Scientist: The target is the ANTAR domain-containing protein from Mycobacteroides, in this form: MATPAEHLLAMKVLAARPVRDADDALILLQHLNIRTTDAVWEIVGRYFTDTVISDRSRLFVDDILGRAIRV
The binder is a nanobody, numbered straight along its chain, and it starts as: QVQLQESGGGLVQPGGSLRLSCAASGSISSLNSVGWYRQPPGKQREWVATIYRHNLKAYADSVKGRFAISRDNAKNTVYLQMNDLKPEDTAVYYCNARRGSRESWGQGTQVTVSS

The two are predicted to dock like this:
């Protein structure tokens, strides 16, 4: 489970679709017990090395972590 | 706790290039991220670029396509290659490193782009 869930999170973060990906990413963050942006980028980098992060993905991560921590 | 020292700043004409270096006192491979920030004259500090583990990179819109961040783990150094420099790139450039909740800043290096 660890590899598939982490890989899926990385794909959702890079796609960063506000409606479809946000709910899925929040579930994955809670399942994986991820609490910081640095931990998200560590996971993304494992599956998509040498990649440039879009502004959309950066804002997406900040938003879903903000929602996860408040809940 | 890592200590950071920037170098490579200077005076350059518009359209020119500079490479900034950020040398770390310890292993950069264990850091979560190393980033570059800049403070233009009379303005607040703004983010420029960050390199994360696994060479994941992010850039501010104003520098995309002109600046490239990279690292050399063997030398414990992060670089900022700045191409097609413009007068608005004039600023003091600061290196920043994060590991967990800890954050370290360098003292800065001046970049001046002037005809």
């Amino acid at each position: 489970m660890a590899t598939p869930a982490e890989h899926l999170l990385a794909m959702k973060v890079l796609a960063a679709r506000p409606v479809r990906d946000a709910d899925d990413a929040l579930i994955l963050l809670q399942h994986l017990n991820i609490r910081t942006t640095d931990a998200v980028w560590e996971i993304v980098g494992r599956y998509f090395t040498d990649t440039v992060i879009s502004d959309r993905s950066r804002l997406f991560v900040d938003d879903i972590l903000g929602r996860a921590i408040r809940v | 706790q890592v200590q950071l020292q920037e170098s490579g700043g200077g005076l350059v004409q518009p359209g020119g290039s500079l490479r900034l270096s950020c040398a770390a006192s310890g292993s950069i491979s264990s850091l979560n991220s190393v980033g570059w920030y800049r403070q233009p004259p009379g303005k607040q500090r703004e983010w420029v670029a960050t390199i994360y583990r696994h060479n994941l990179k992010a850039y501010a819109d104003s520098v995309k396509g002109r600046f490239a961040i990279s690292r050399d783990n063997a030398k414990n150094t992060v670089y900022l290659q700045m191409n097609d420099l413009k007068p608005e790139d004039t600023a003091v450039y600061y290196c920043n490193a994060r590991r967990g909740s800890r954050e370290s800043w360098g003292q800065g290096t001046q970049v001046t782009v002037s005809s």

Colleague: Everything we say here about structure or binding comes from computational prediction, not from measurement.

Scientist: Then take N32R with Y59L. N32 is in CDR1 and packs against the target's D38; Y59 is in CDR2 and packs against the target's V52. Could you give me your verdict on the pair: a help, a hindrance, or neither for binding?

Colleague: A hindrance, and a large one, as predicted. The model no longer settles on a binding arrangement, so there are no new contacts to read. The two mutations came together, so neither can be blamed alone, and the starting design remains the best design so far.

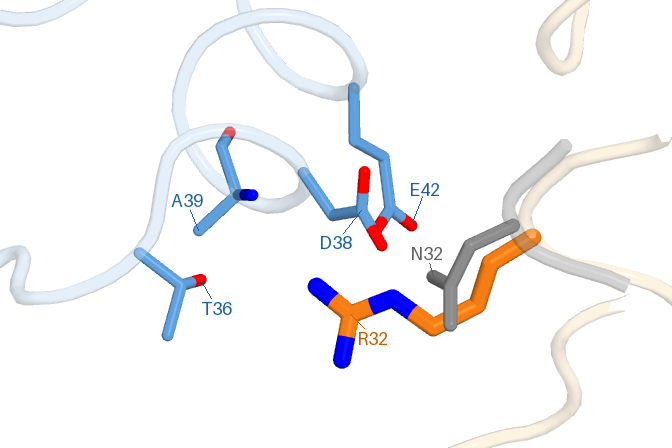
Close-up of N32R, with the old side chain in gray, the new one in orange and the target's T36, D38, A39 and E42 in blue. Dashes in these pictures mark polar contacts in a single prediction; the discussion ignores those that don't recur across predictions.

Scientist: Now Y59H alone. That is the same CDR2 tyrosine, on the target's V52. Is predicted binding tightened or loosened?

Colleague: Loosened, by the look of the prediction, though not drastically. H59 loses V52 and makes only slight contact with the target's D55. A likely reason is that histidine is smaller and more polar than tyrosine, so it suits a greasy valine less well. The best design so far is unchanged.

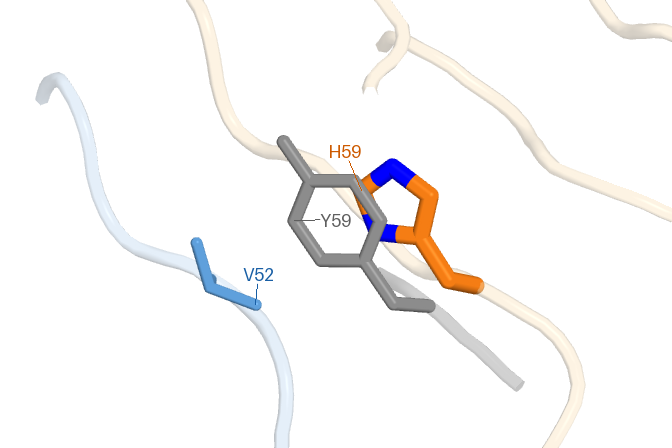
Close-up of Y59H beside the target's V52.

Scientist: What about Y52A? Y52 is in CDR2 and packs against W41, on a target helix, and I53, in a target loop. Is the variant an improvement over the best design so far?

Colleague: No, it's a large step backward in the predictions. With alanine there, no dependable pose comes out. Alanine has no ring and little surface to offer W41 and I53, which probably explains much of the loss. Y52 stays.

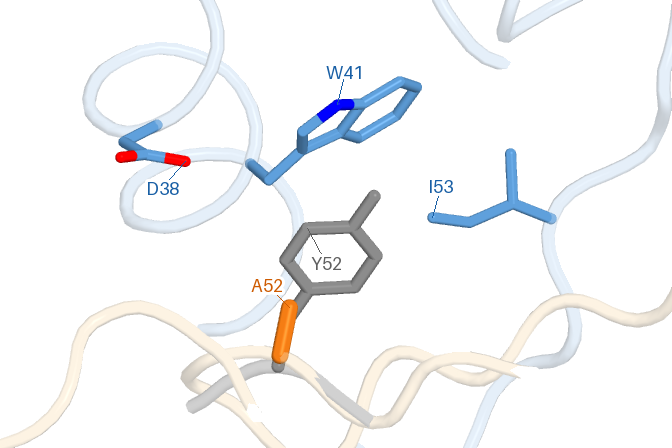
Close-up of Y52A, laid onto the earlier design's pose, with the target's D38, W41 and I53.

Scientist: Next, N32R again, this time with N55D. N32 touches the target's D38, and N55, in CDR2, packs against the target's D50. How should this variant rank against the best design so far?

Colleague: Far below it, by prediction. Again the modelled complex can't be placed with confidence. N55D would put a negative charge near the negative D50, which may hurt, but N32R changed too, so the pair doesn't separate their effects. Neither mutation is kept.

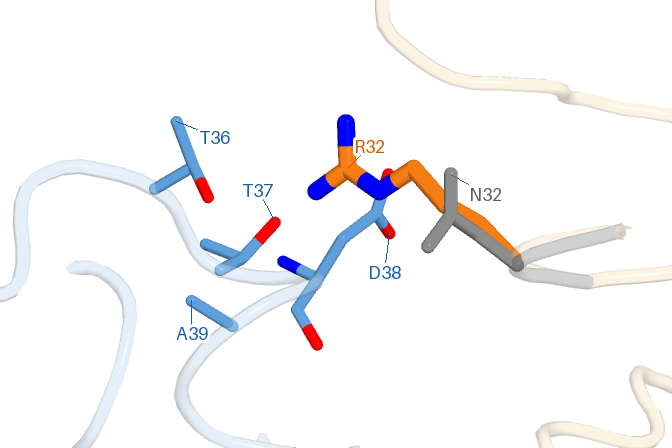
Close-up of N32R, laid onto the earlier design's pose, with the target's T36, T37, D38 and A39.

Scientist: Quick sanity check on A58L: gain, loss, or wash? A58 is a small CDR2 residue packing against the target's I53.

Colleague: A wash, as modelled. L58 keeps I53 and adds W41 and R58 of the target. N32 also picks up E42, and Y52 hydrogen-bonds to D38. But Y52 lets go of I53, and R53 loses its salt bridge and packing with E42. The larger side chain seems to gain contacts of its own at the expense of its neighbors'. With no predicted advantage, it isn't carried forward.

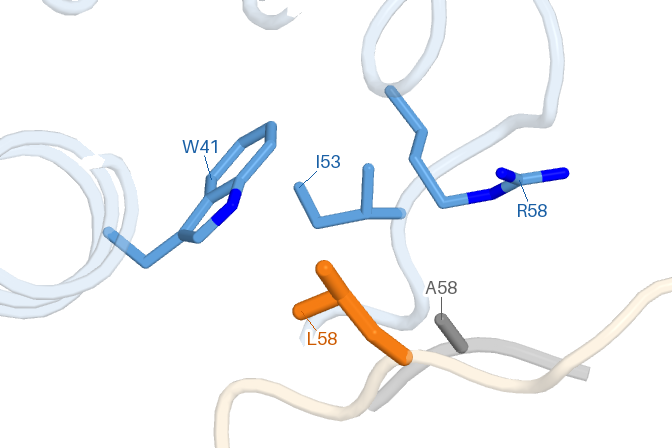
Close-up of A58L with the target's W41, I53 and R58.

Scientist: Could L56F with R98H boost binding? L56, in CDR2, packs against the target's W41, V44, T51 and I53. R98, in CDR3, forms a salt bridge with the target's D38.

Colleague: No, it likely reduces binding, and by a lot. The prediction offers no trustworthy pose. Phenylalanine is bulkier than leucine, and histidine is a weaker partner for an aspartate than arginine is, so either mutation could contribute. Nothing here isolates one from the other, and the best design so far keeps L56 and R98.

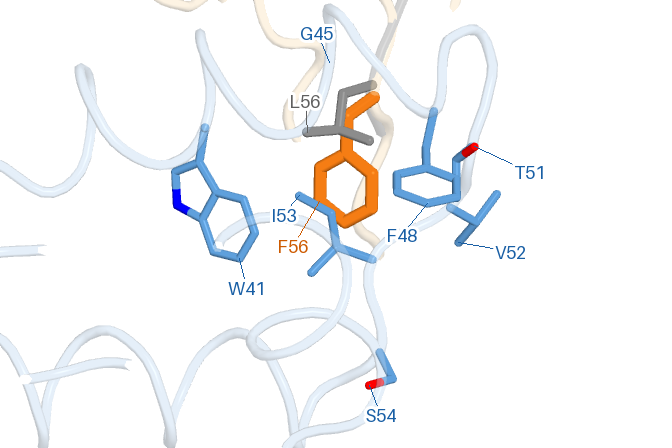
Close-up of L56F, laid onto the earlier design's pose, with the target's W41, G45, F48, T51, V52, I53 and S54.

Scientist: Let's turn to H54S. H54, in CDR2, hydrogen-bonds to the target's E42, packs against G45 and R46, and shares a backbone-to-backbone hydrogen bond with D50. A help, a hindrance, or neither?

Colleague: A hindrance, according to the model. S54 still packs against G45 and now hydrogen-bonds to the backbone of W41, but its links to E42, R46 and D50 are gone. Nearby, R53 no longer packs against E42, nor N55 against D50. Serine is probably too short to replace what histidine does here. H54 stays.

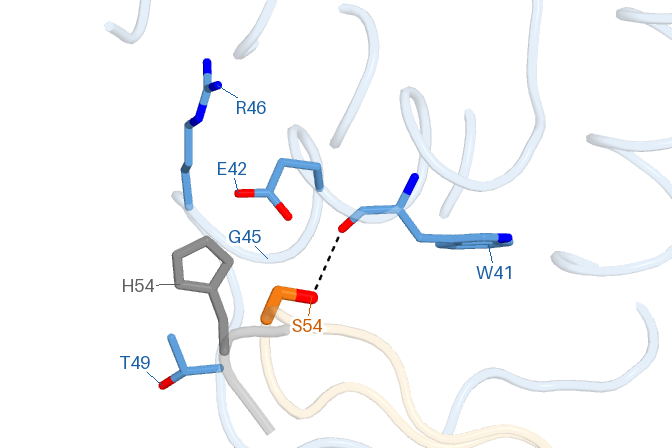
Close-up of H54S with the target's W41, E42, G45, R46 and T49.

Scientist: Then R53K with K57R, both in CDR2. R53 packs against the target's E42 and forms a salt bridge with it; K57 uses its backbone to hydrogen-bond with T51 and I53. Is binding tightened or loosened?

Colleague: Tightened, by the look of the prediction. K53 still packs against E42, without the salt bridge. R57 keeps the backbone bonds and adds a salt bridge with D50, while H54 gains a hydrogen bond to E42's backbone. The new charge pairing at D50 may be what helps, though the pair wasn't split. Both mutations are carried forward, and this is now the best design so far.

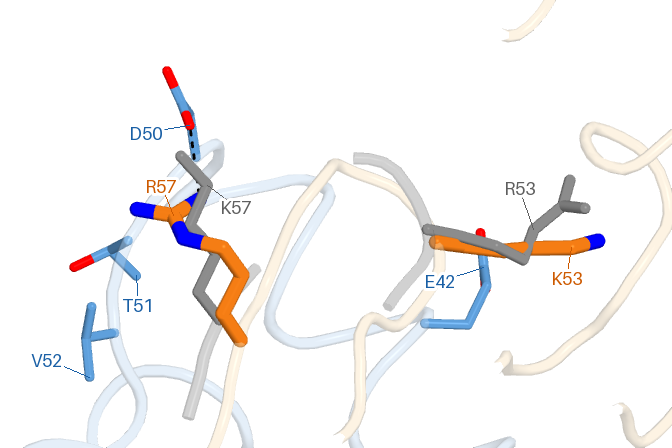
Close-up of K57R and R53K with the target's E42, D50, T51 and V52.

Scientist: On that design, Y52N. The tyrosine still packs against the target's W41 and I53. Is the variant an improvement?

Colleague: No, it's predicted to be a big step backward. The model finds no reliable way to dock it. Asparagine is polar but small and not aromatic, so it likely can't cover W41 and I53 as tyrosine does. Y52 stays again.

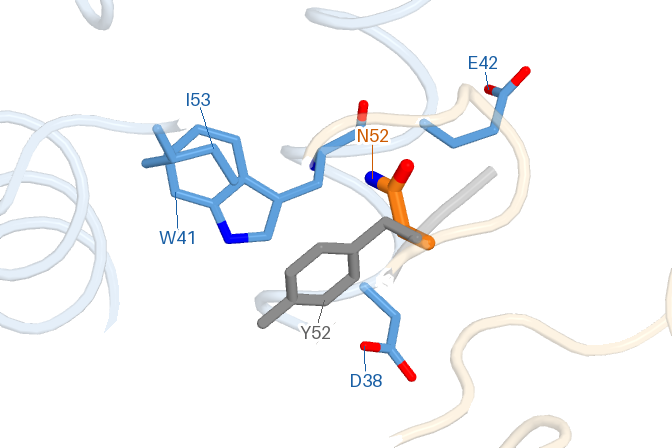
Close-up of Y52N, laid onto the earlier design's pose, with the target's D38, W41, E42 and I53.

Scientist: How should N32Y rank? N32, in CDR1, packs against the target's D38.

Colleague: Below the best design so far, in the predictions. Y32 still packs against D38, but H54 loses its hydrogen bond to E42's backbone. The contacts alone don't explain the drop convincingly; tyrosine's extra bulk may simply be awkward there. N32 is kept.

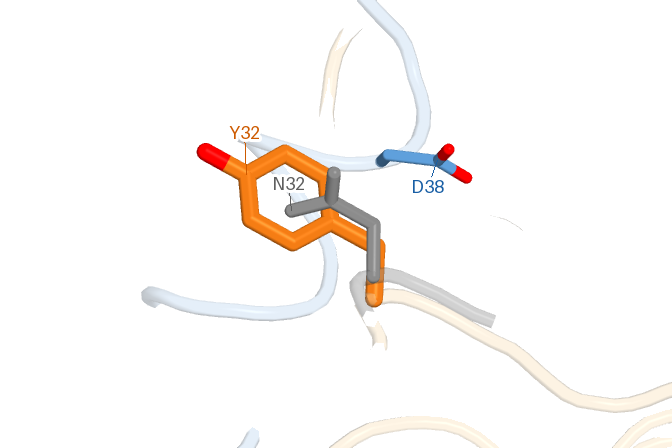
Close-up of N32Y beside the target's D38.

Scientist: Y52I: gain, loss, or wash? It replaces the tyrosine on the target's W41 and I53 with something greasy but not aromatic.

Colleague: A loss, and a large one by prediction. I52 holds on to W41 but not I53. K53 stops packing against E42, and H54 loses its bond to E42's backbone. So greasiness alone doesn't appear to be enough; the size and ring of tyrosine seem to matter. The best design so far doesn't change.

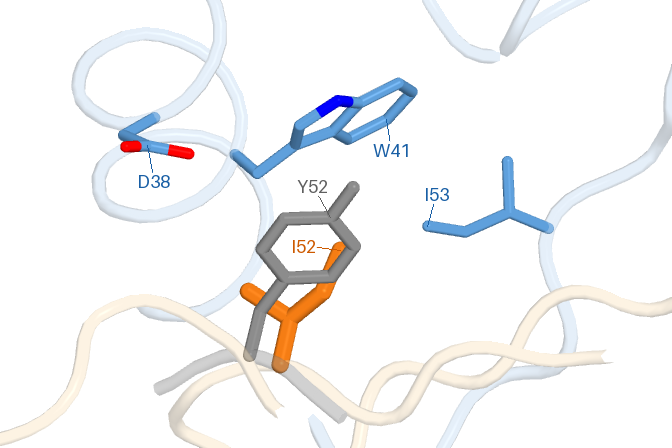
Close-up of Y52I with the target's D38, W41 and I53.

Scientist: Could L56V boost binding? In the current design, L56 packs against the target's W41, V44, G45, T51 and I53.

Colleague: Yes, it likely boosts binding. V56 touches fewer residues, keeping only W41 and I53, while Y52 now also packs against D38. H54's bond to E42's backbone is lost, so that bond can't be essential to a good prediction. Perhaps the smaller side chain leaves Y52 better placed. V56 is carried forward into the new best design so far.

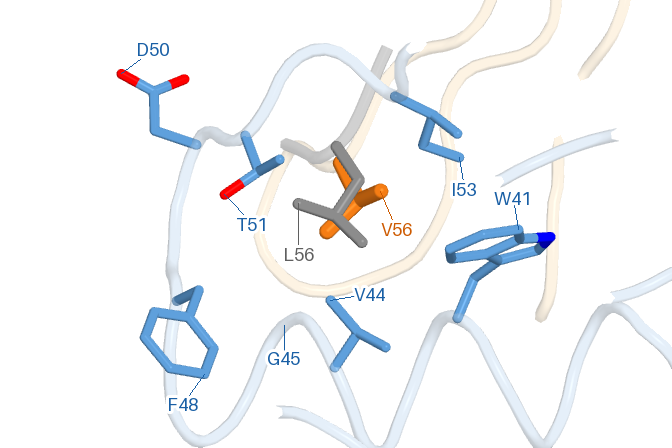
Close-up of L56V with the target's W41, V44, G45, F48, D50, T51 and I53.

Scientist: From there, V56I with R57K. V56 packs against the target's W41 and I53. R57 forms a salt bridge with D50, hydrogen-bonds to D50's backbone, and uses its own backbone to bond with T51 and I53. Your verdict?

Colleague: A hindrance, as predicted. I56 regains G45 and T51 alongside W41 and I53, yet K57 keeps only the backbone bonds and loses both links to D50. Losing that hold on D50 is a plausible cause, but the mutations came together, so it isn't proven. V56 and R57 stay.

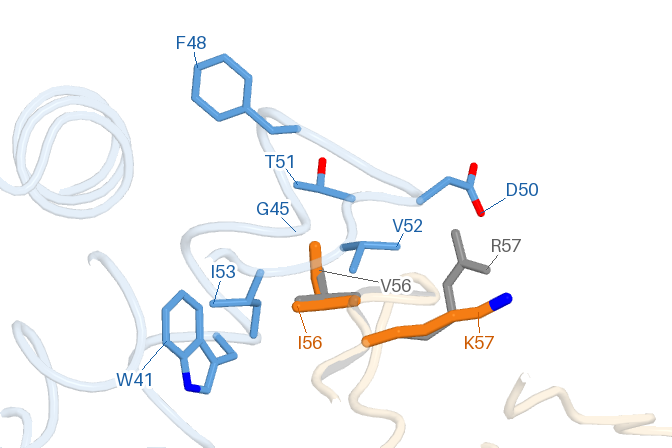
Close-up of V56I and R57K with the target's W41, G45, F48, D50, T51, V52 and I53.

Scientist: And I28V with A58S? I28, in CDR1, has no steady contact with the target; A58, in CDR2, packs against the target's I53. Tightened or loosened?

Colleague: Tightened, the model suggests. Yet V28 still has no steady target contact, and S58 packs against I53 just as alanine did. The contacts don't explain the gain, and the pair doesn't show which mutation matters. Both are carried forward, making this the best design so far.

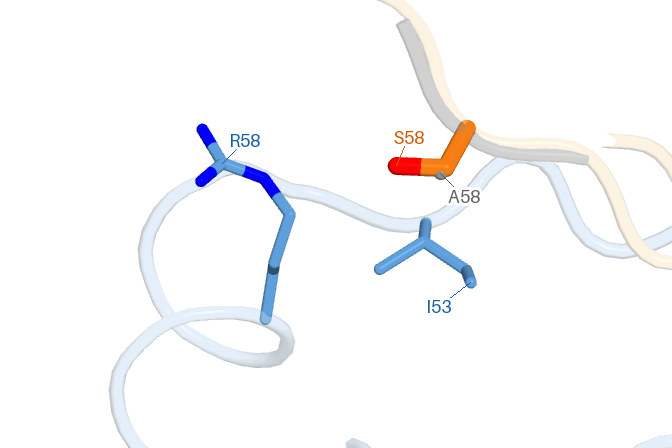
Close-up of A58S with the target's I53 and R58.

Scientist: Now N32G with Y52E. N32 packs against the target's D38, and Y52 packs against D38, W41 and I53. Is that an improvement?

Colleague: No, it's a large step backward by prediction. G32 has no steady target contact. E52 keeps W41 but loses I53, and its negative charge sits close to D38, also negative. V56 swaps W41 for T51, and R57 loses its bond to D50's backbone. Like charges near D38 probably hurt, though N32G may contribute. Neither mutation is kept.

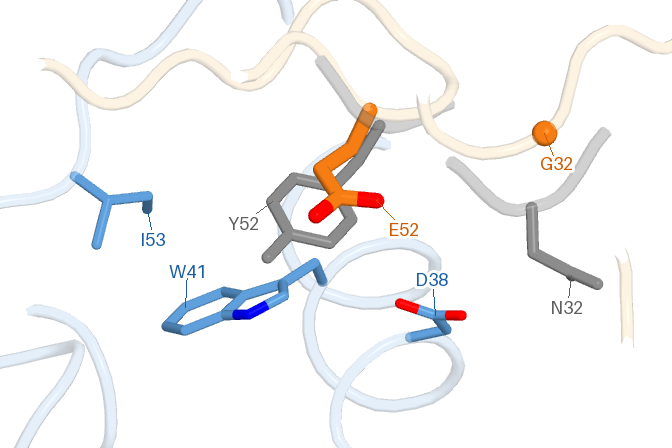
Close-up of Y52E and N32G with the target's D38, W41 and I53.

Scientist: How should V56P rank? V56 packs against the target's W41 and I53.

Colleague: Below the best design so far, as modelled. P56 touches G45 and I53 but not W41. H54 loses its hydrogen bond to E42 and its backbone pairing with D50, and N55 loses its hydrogen bond to D50. Proline's rigidity may disturb the loop around it. V56 stays.

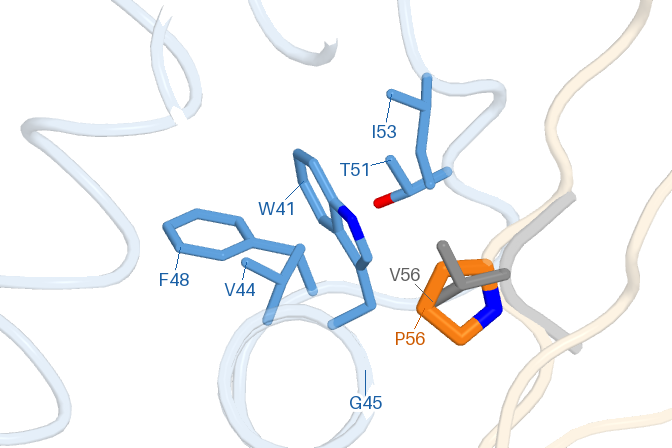
Close-up of V56P with the target's W41, V44, G45, F48, T51 and I53.

Scientist: So where does that leave us?

Colleague: The overall best is the starting nanobody plus I28V, R53K, L56V, K57R and A58S. It is predicted to rank far above the start, with a confident modelled interface, and it reads: QVQLQESGGGLVQPGGSLRLSCAASGSVSSLNSVGWYRQPPGKQREWVATIYKHNVRSYADSVKGRFAISRDNAKNTVYLQMNDLKPEDTAVYYCNARRGSRESWGQGTQVTVSS

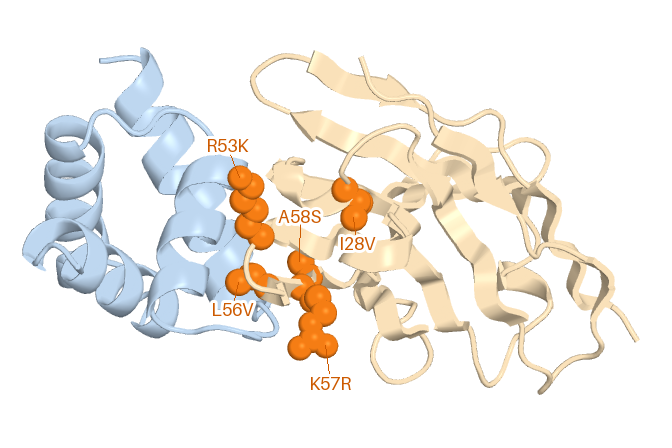
The whole final complex, with the target in pale blue, the binder in pale orange, and the side chains that differ from the start as orange spheres.

Scientist: What does this target want from a binder, then?

Colleague: Mostly a well-fitted CDR2. The predictions favor a tyrosine at 52, against W41, I53 and D38. Alanine, asparagine and isoleucine each fare far worse alone, and glutamate does so alongside N32G.

At 56 they favor a compact greasy residue: valine beats leucine, while proline loses. Isoleucine and phenylalanine appear only in losing pairs, so their own effects are open.

At 54, histidine is favored over serine for its reach to E42 and R46. At 59, tyrosine on V52 is favored over histidine.

The acidic residues call for care with charge. Arginine at 57 is favored for reaching D50, though only paired mutations support that. Lysine at 53 still packs against E42, but it arrived with K57R. R98 pairs with D38 and K64 with D55; R98H was tried only alongside L56F, and K64 never changed.

Asparagine at 32 is the safest choice beside D38: tyrosine is worse, and arginine and glycine appear only in losing pairs. At 58, small residues suffice, since leucine adds contacts without a predicted gain.

Scientist: And what to avoid?

Colleague: Shrinking Y52 or removing its ring, putting proline at 56, and adding negative charge near D38 or D50, although that last warning rests on paired mutations. D61 already sits near the like-charged D55, and no variant tests it. Nor should contacts simply be tallied: L56V touches less of the target and is still predicted to bind better.